Single and paired edits to a minibinder for a clostridial CarD-like regulator

The target is a CarD-like transcriptional regulator from an unclassified Clostridium, possibly a single domain of that protein.

Target sequence: MFLIGDKVVYPMQGTGIVERIENKLFSGKSKEYTIIKILSNNLEIMIPSDKLSDSNLRKISDNSTLEDILFSLEETSSRNKSITAKERYQINSSKMKSGSLKDSAEVVYDLILMNKEKALNTSEKQLFNIAHKYLVQEVSLIKDISEVEAVDFLNLNLN

Starting design, an 86-residue minibinder: MLLSEILEALEEVESRLGIGQFFFEFTDDDGDLYVIMRGTDSSNTVRAEPLSDNTFKVIFDDGRYLIIKLSDDDDDDDSDVSISQQ

The two are predicted to dock like this:
Amino acid sequence: MFLIGDKVVYPMQGTGIVERIENKLFSGKSKEYTIIKILSNNLEIMIPSDKLSDSNLRKISDNSTLEDILFSLEETSSRNKSITAKERYQINSSKMKSGSLKDSAEVVYDLILMNKEKALNTSEKQLFNIAHKYLVQEVSLIKDISEVEAVDFLNLNLN
Amino acid sequence: MLLSEILEALEEVESRLGIGQFFFEFTDDDGDLYVIMRGTDSSNTVRAEPLSDNTFKVIFDDGRYLIIKLSDDDDDDDSDVSISQQ
């Protein structure tokens, strides 16, 4: 259940806030609608409230979950070393569609490690930028800090 | 037609056309209305009309339109976009 003011993540759109919950009449049919505002670009999405579960919309994670994810990254990433660069890209790209904090953190960490071995190609850089953006956004909301401060926090924890 | 697919297509359209304000509405298979918008609502209103299972036409206030083709393959995030003027 989502409430007005809830901080949320919309997969592939980023962090947002439940701005309003309203009853709307459309084509003679009255339904409850949830209005989500995406914070980075002010996109507003009006969704029937009974359809929210279909969207993989979720509340932001708590700080303990974030810290656990960051602590576990080295162990998780070591499992990827026996696959091709193409397979690795496909896995990381697929992780981004889930919208999970863990998957975004794993993608960012994996690409940092890959870049230390060999410079990322264009597609890998784009994937890093997207994953890093979403991770920074959620960390900023979890810790109630600026995005600049969130970048600094992640640099300390991922490098 | 899923909301996530529409959002991906609109992001591609915005990127290709450089539009910054819009109001977009569509109806799902159950007849429920969704609205996606940015900015004030009047100057870049668009409408969507289905053309086929994975293709729809986005029509701007000035009569321009573009045709968005969504991929049937869930692994492909790209959408084909074409622009025609009438």

All structures and outcomes described here are computed, and none comes from a measurement of binding.

Step 1. With Asp30Trp and Asp32Tyr introduced, the predicted affinity of the binder for the target falls sharply. In the starting design, loop residue Asp30 forms a salt bridge with target Lys51, and Asp32, on the second strand, pairs with target Lys31 and Lys51 while resting against Pro48. The variant cannot be placed reliably, so its contacts are unknown. Exchanging carboxylates for bulky aromatic rings probably suits this lysine-rich surface poorly, although the effects of the two edits cannot be separated. The starting design remains the current lead.

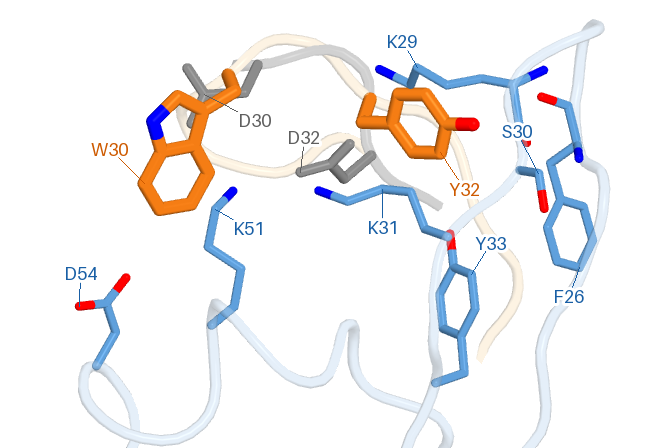
Asp30Trp and Asp32Tyr are laid onto the earlier pose near target Lys29, Lys31 and Lys51, with old side chains in gray, new ones in orange and target residues in blue. Only one of the repeated predictions is pictured each time, with dashes for its possible hydrogen bonds; only those that persist from model to model count as bonds in the text.

Step 2. It would seem that Val58Ile leaves predicted affinity for the target about where it was. The position lies on the binder's fourth strand, and neither valine nor the slightly larger isoleucine makes lasting contact with the target. The edit is not kept.

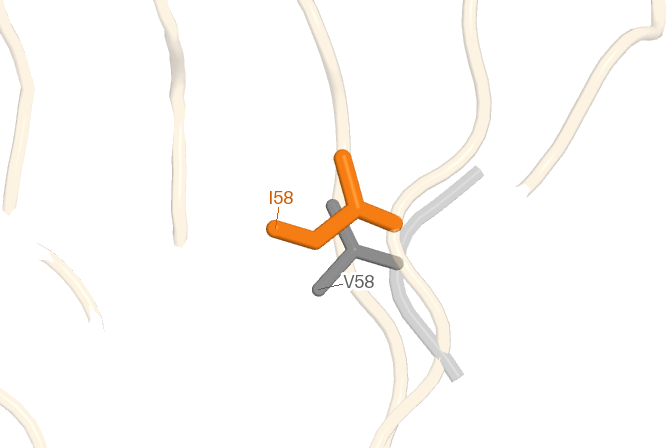
Val58Ile is shown with the old binder laid onto the new pose and no target residue close enough to draw.

Step 3. Relative to the current lead, Asp75Glu makes the modelled interaction neither stronger nor weaker. The edit lengthens an acidic loop side chain without changing its charge, and neither form engages the target. Elsewhere, binder Arg38 stops resting against target Asn41, at no evident cost. Asp75 stays.

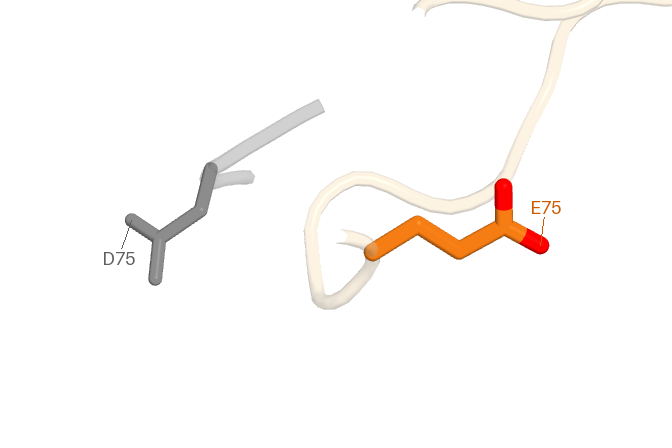
Asp75Glu is shown with the old binder laid onto the new pose, with no target residue nearby.

Step 4. With Met37Tyr in place, the computed affinity drops. Met37, on the binder's second strand, lies against target Glu44 and hydrogen bonds with it backbone to backbone, as part of a pairing between binder and target strands. The tyrosine variant yields no dependable model of the complex. Tyrosine has the same backbone groups, so the likelier problem is that its rigid ring fits less well than flexible methionine beside the paired strands. The edit is discarded.

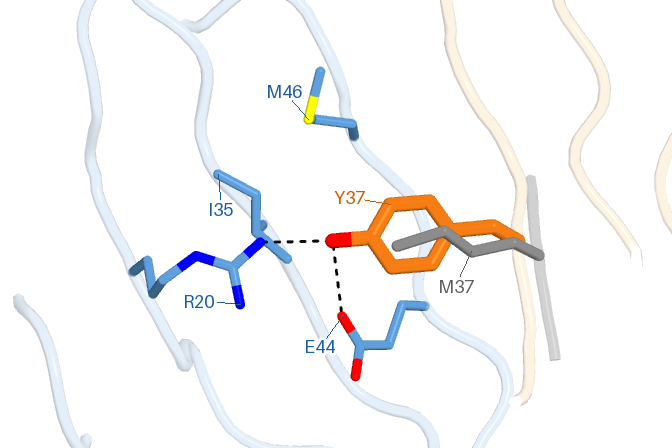
Met37Tyr is shown near target Arg20, Ile35, Glu44 and Met46.

Step 5. Gln85Arg appears to leave predicted affinity essentially unchanged. It adds a positive charge near the binder's C-terminus, where neither glutamine nor arginine holds a contact with the target. Binder Arg38 again slips away from target Asn41. The current lead is unchanged.

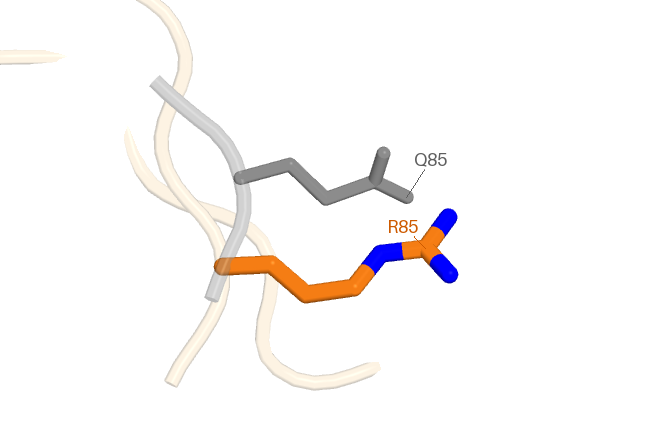
Gln85Arg is shown with the old binder laid onto the new pose and no target residue in range.

Step 6. Compared with the current lead, Leu7Phe and Arg38Phe together make the predicted interaction much weaker. Leu7, on the binder's first helix, sits against target Tyr10, Gln13 and Ile45. Arg38, on the second strand, hydrogen bonds to the backbone of target Asn41 and lies against Asn41 and Leu43. The variant's position on the target is too uncertain to assign contacts. A ring may crowd the site that Leu7 fills, and phenylalanine cannot supply arginine's side-chain hydrogen bond, but either edit or both could be responsible. Both are dropped.

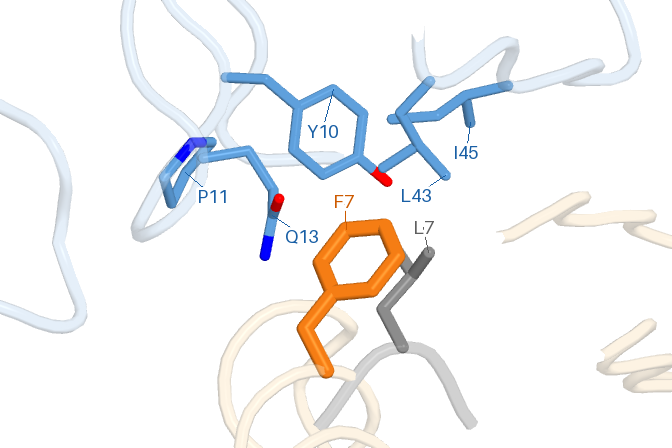
Leu7Phe is shown among target Tyr10, Pro11, Gln13, Leu43 and Ile45.

Step 7. With Asp77Glu introduced, the modelled affinity holds steady. Like Asp75, this residue belongs to the binder's acidic loop, and the longer side chain finds no consistent partner on the target. Binder Arg38 once more ceases to rest against target Asn41, which suggests that this contact is marginal. The edit is not carried forward.

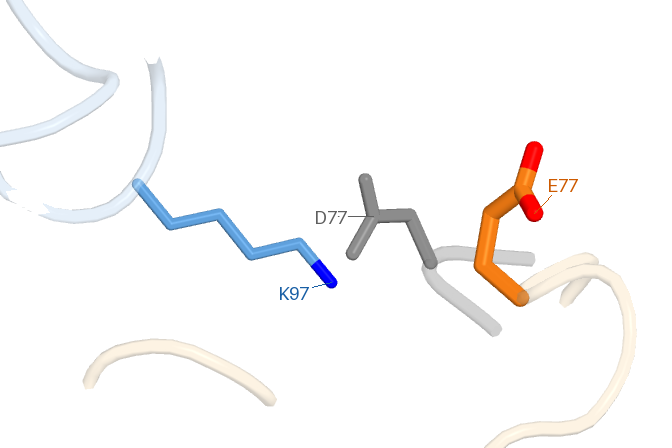
Asp77Glu is shown with target Lys97.

Step 8. It would seem that Pro50Gln combined with Gln85Arg leaves predicted affinity higher. Neither binder position makes a sustained contact with the target before or after, but the interface shifts elsewhere. Binder Thr27 now meets target Phe26, Leu33 settles against target Tyr33, and Arg38 gives up its hydrogen bond and contact with target Asn41 to lie against Asn42. Gln85Arg alone was neutral in step 5, which points to Pro50Gln or to the combination. Position 50 lies in the binder's third strand, and replacing proline there restores a backbone NH and may let the sheet adopt a more suitable shape. Both edits enter the current lead.

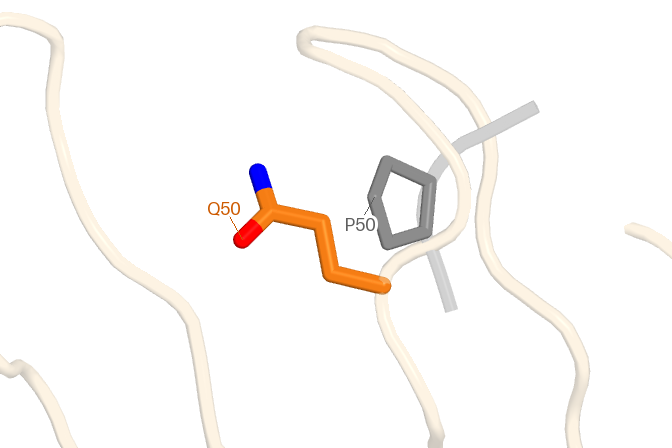
Pro50Gln is shown with the old binder laid onto the new pose and no target residue near enough to include.

Step 9. Relative to the current lead, Ser4Asp makes the computed interaction stronger. Ser4, on the first helix, only grazes target Tyr10, whereas aspartate forms a hydrogen bond with it. A carboxylate reaches farther than the serine hydroxyl and is a good acceptor for a tyrosine hydroxyl. The gain plausibly comes from adding this polar link beside the nonpolar contacts that binder Leu3 and Leu7 make with the same tyrosine. Asp4 is carried forward.

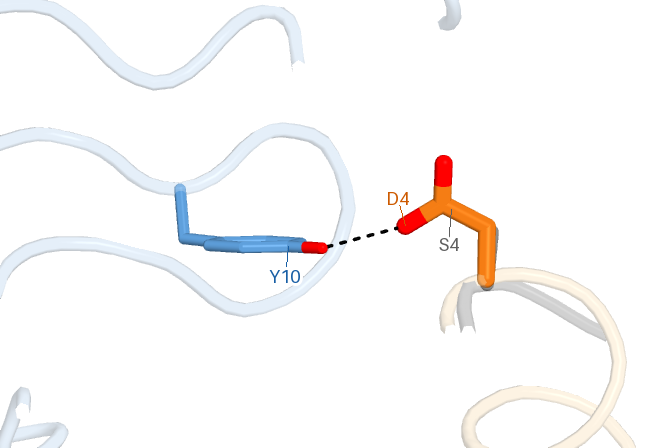
Ser4Asp is shown beside target Tyr10.

Step 10. With Gly20Thr introduced, predicted affinity stays about level. Threonine restricts the backbone more than glycine does, but this binder loop seems to tolerate it, and neither residue engages the target. Gly20 is retained.

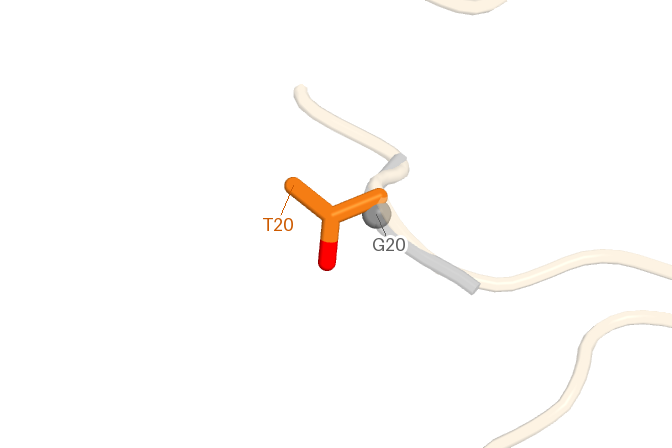
Gly20Thr is shown with no target residue close enough to appear.

Step 11. Leu7Ile appears to lower the modelled affinity. Isoleucine touches the same target residues as leucine, namely Tyr10, Gln13 and Ile45. However, binder Leu3 loses its contact with Tyr10, and Arg38 leaves target Asn42 and regains its hydrogen bond to the Asn41 backbone. Isoleucine branches closer to the backbone and is less favorable in a helix, so it may shift how this helix is seated. Together with step 6, this suggests that the site depends on side-chain shape as well as hydrophobicity. Leu7 stays.

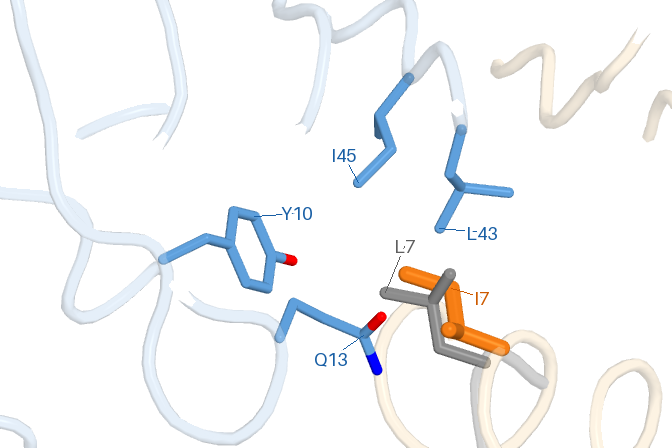
Leu7Ile is shown among target Tyr10, Gln13, Leu43 and Ile45.

Step 12. Against the current lead, Met1Trp with Leu3Met makes the predicted interaction weaker. At the binder's N-terminus, tryptophan keeps the contacts of Met1 with target Asp54 and Ser55 and adds one with Ile47. On the first helix, Leu3 lies against target Tyr10, Ile45 and Ile47, while methionine retains only Ile45. Poorer filling of this hydrophobic patch may outweigh the added tryptophan contact, or the large ring may itself displace residue 3. The paired edits do not distinguish these explanations, and neither edit is kept.

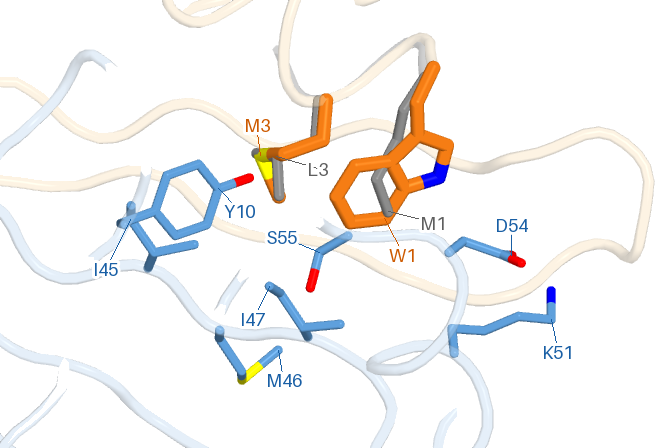
Met1Trp and Leu3Met are shown near target Tyr10, Ile45, Ile47, Asp54 and Ser55.

Step 13. With Leu3Arg introduced, the computed affinity falls steeply. Arginine holds none of leucine's contacts with target Tyr10, Ile45 and Ile47, and the losses spread. Binder Asp4 no longer hydrogen bonds to Tyr10, Leu7 separates from Ile45, and Thr27 separates from Phe26, although Leu33 gains a backbone hydrogen bond with target Tyr33. A long, charged side chain is costly to bury against a nonpolar surface, and it probably unseats this end of the helix. As in step 12, the variant without the compact leucine covers less of the patch. The edit is rejected.

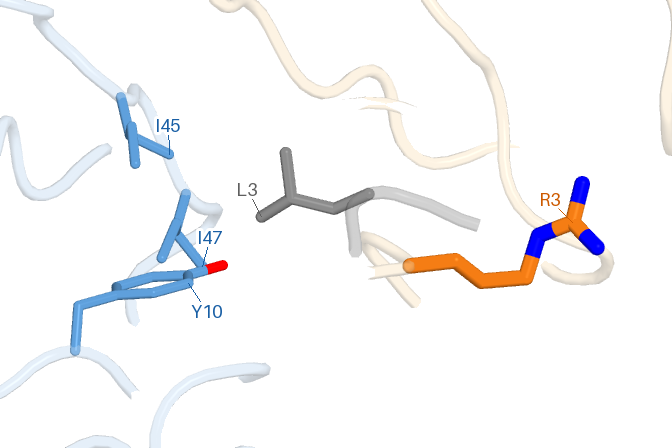
Leu3Arg is shown with target Tyr10, Ile45 and Ile47.

Step 14. It would seem that Phe60Ala leaves predicted affinity higher. The position is on the binder's fourth strand, and neither side chain has a persistent contact with the target, so the contacts do not explain the gain. Removing a large ring could alter how the binder's own helix and sheet fit together, but this is conjecture. Ala60 joins the current lead.

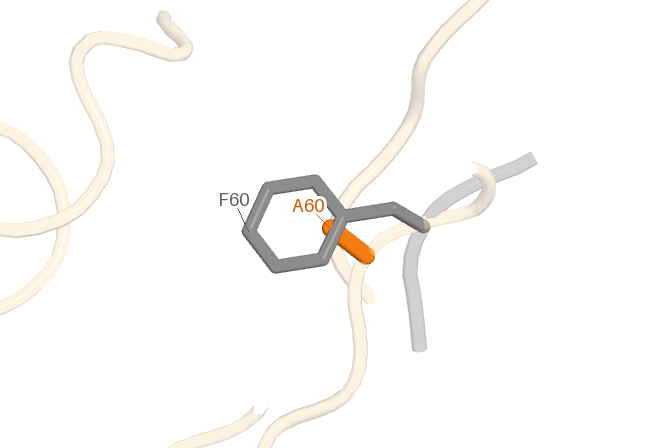
Phe60Ala is shown with no target residue within drawing distance.

Step 15. Relative to the current lead, Arg47Thr makes the modelled interaction weaker. This binder residue lies on the third strand and does not engage the target as either arginine or threonine. The contacts again offer no explanation, though the lost positive charge might matter within so acidic a binder. Arg47 is retained.

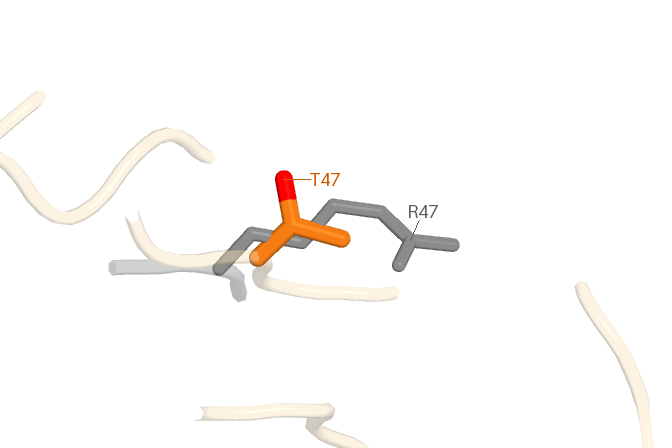
Arg47Thr is shown with no target residue in its vicinity.

Step 16. With Met1Ser introduced, predicted affinity declines. Met1 lies against target Asp54 and Ser55, and serine maintains neither contact, probably because it is too short to reach them. Tryptophan did reach them in step 12, but the accompanying edit leaves its own effect unresolved. Met1 stays.

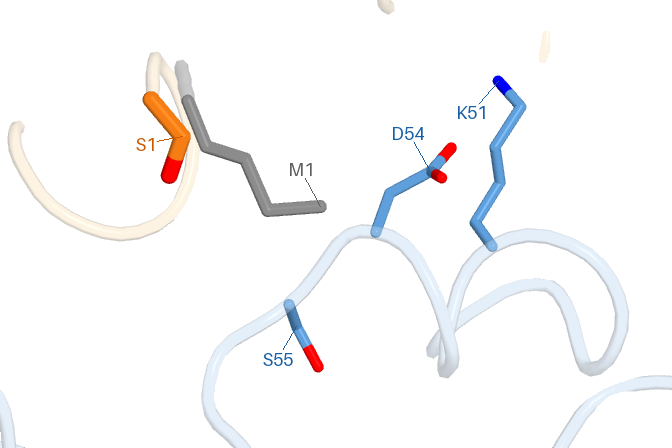
Met1Ser is shown near target Lys51, Asp54 and Ser55.

The best design overall is the one reached in step 14, which carries Ser4Asp, Pro50Gln, Phe60Ala and Gln85Arg. Its predicted binding is far stronger than that of the starting design, and its interface is modelled with confidence.

Final sequence: MLLDEILEALEEVESRLGIGQFFFEFTDDDGDLYVIMRGTDSSNTVRAEQLSDNTFKVIADDGRYLIIKLSDDDDDDDSDVSISRQ

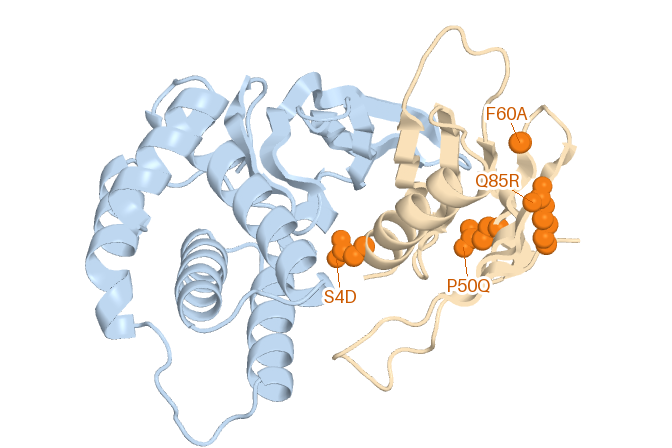
The final complex is shown with the target in pale blue, the binder in pale orange and the side chains that differ from the start as orange spheres.

The predictions favor a binder that pairs a strand with the target and covers the neighboring hydrophobic surface with a helix. Binder Val35 and Met37 make backbone hydrogen bonds with target Met46 and Glu44. Around them, binder Leu33 meets target Phe26, Tyr33 and Met46, and Thr27 also touches Phe26. Binder Tyr34 lies against target Ile47, Pro48 and Lys51, while Phe22, Ile36 and Arg38 gather around target Leu43. Most of these positions were never varied, so their support comes from the modelled structure alone.

On the helix, the predictions favor leucine at binder positions 3 and 7, against target Tyr10, Ile45 and Ile47, and a hydrogen-bond acceptor such as aspartate at position 4 for Tyr10. Position 1 appears to need enough length to reach target Asp54 and Ser55, which methionine provides. Acidic residues at binder positions 28, 30 and 32 complement target Lys51, with Asp32 also reaching Lys29 and Lys31 despite lying near target Asp50. Away from the interface, the favored binder has Gln50 (tested only alongside Arg85), Ala60 and Arg47.

The predictions disfavor arginine at position 3, isoleucine at position 7, serine at position 1 and tyrosine at position 37. They also disfavor the paired aromatic substitutions at positions 30 and 32 and at 7 and 38, as well as Met1Trp with Leu3Met, although the individual edits in those pairs remain untested.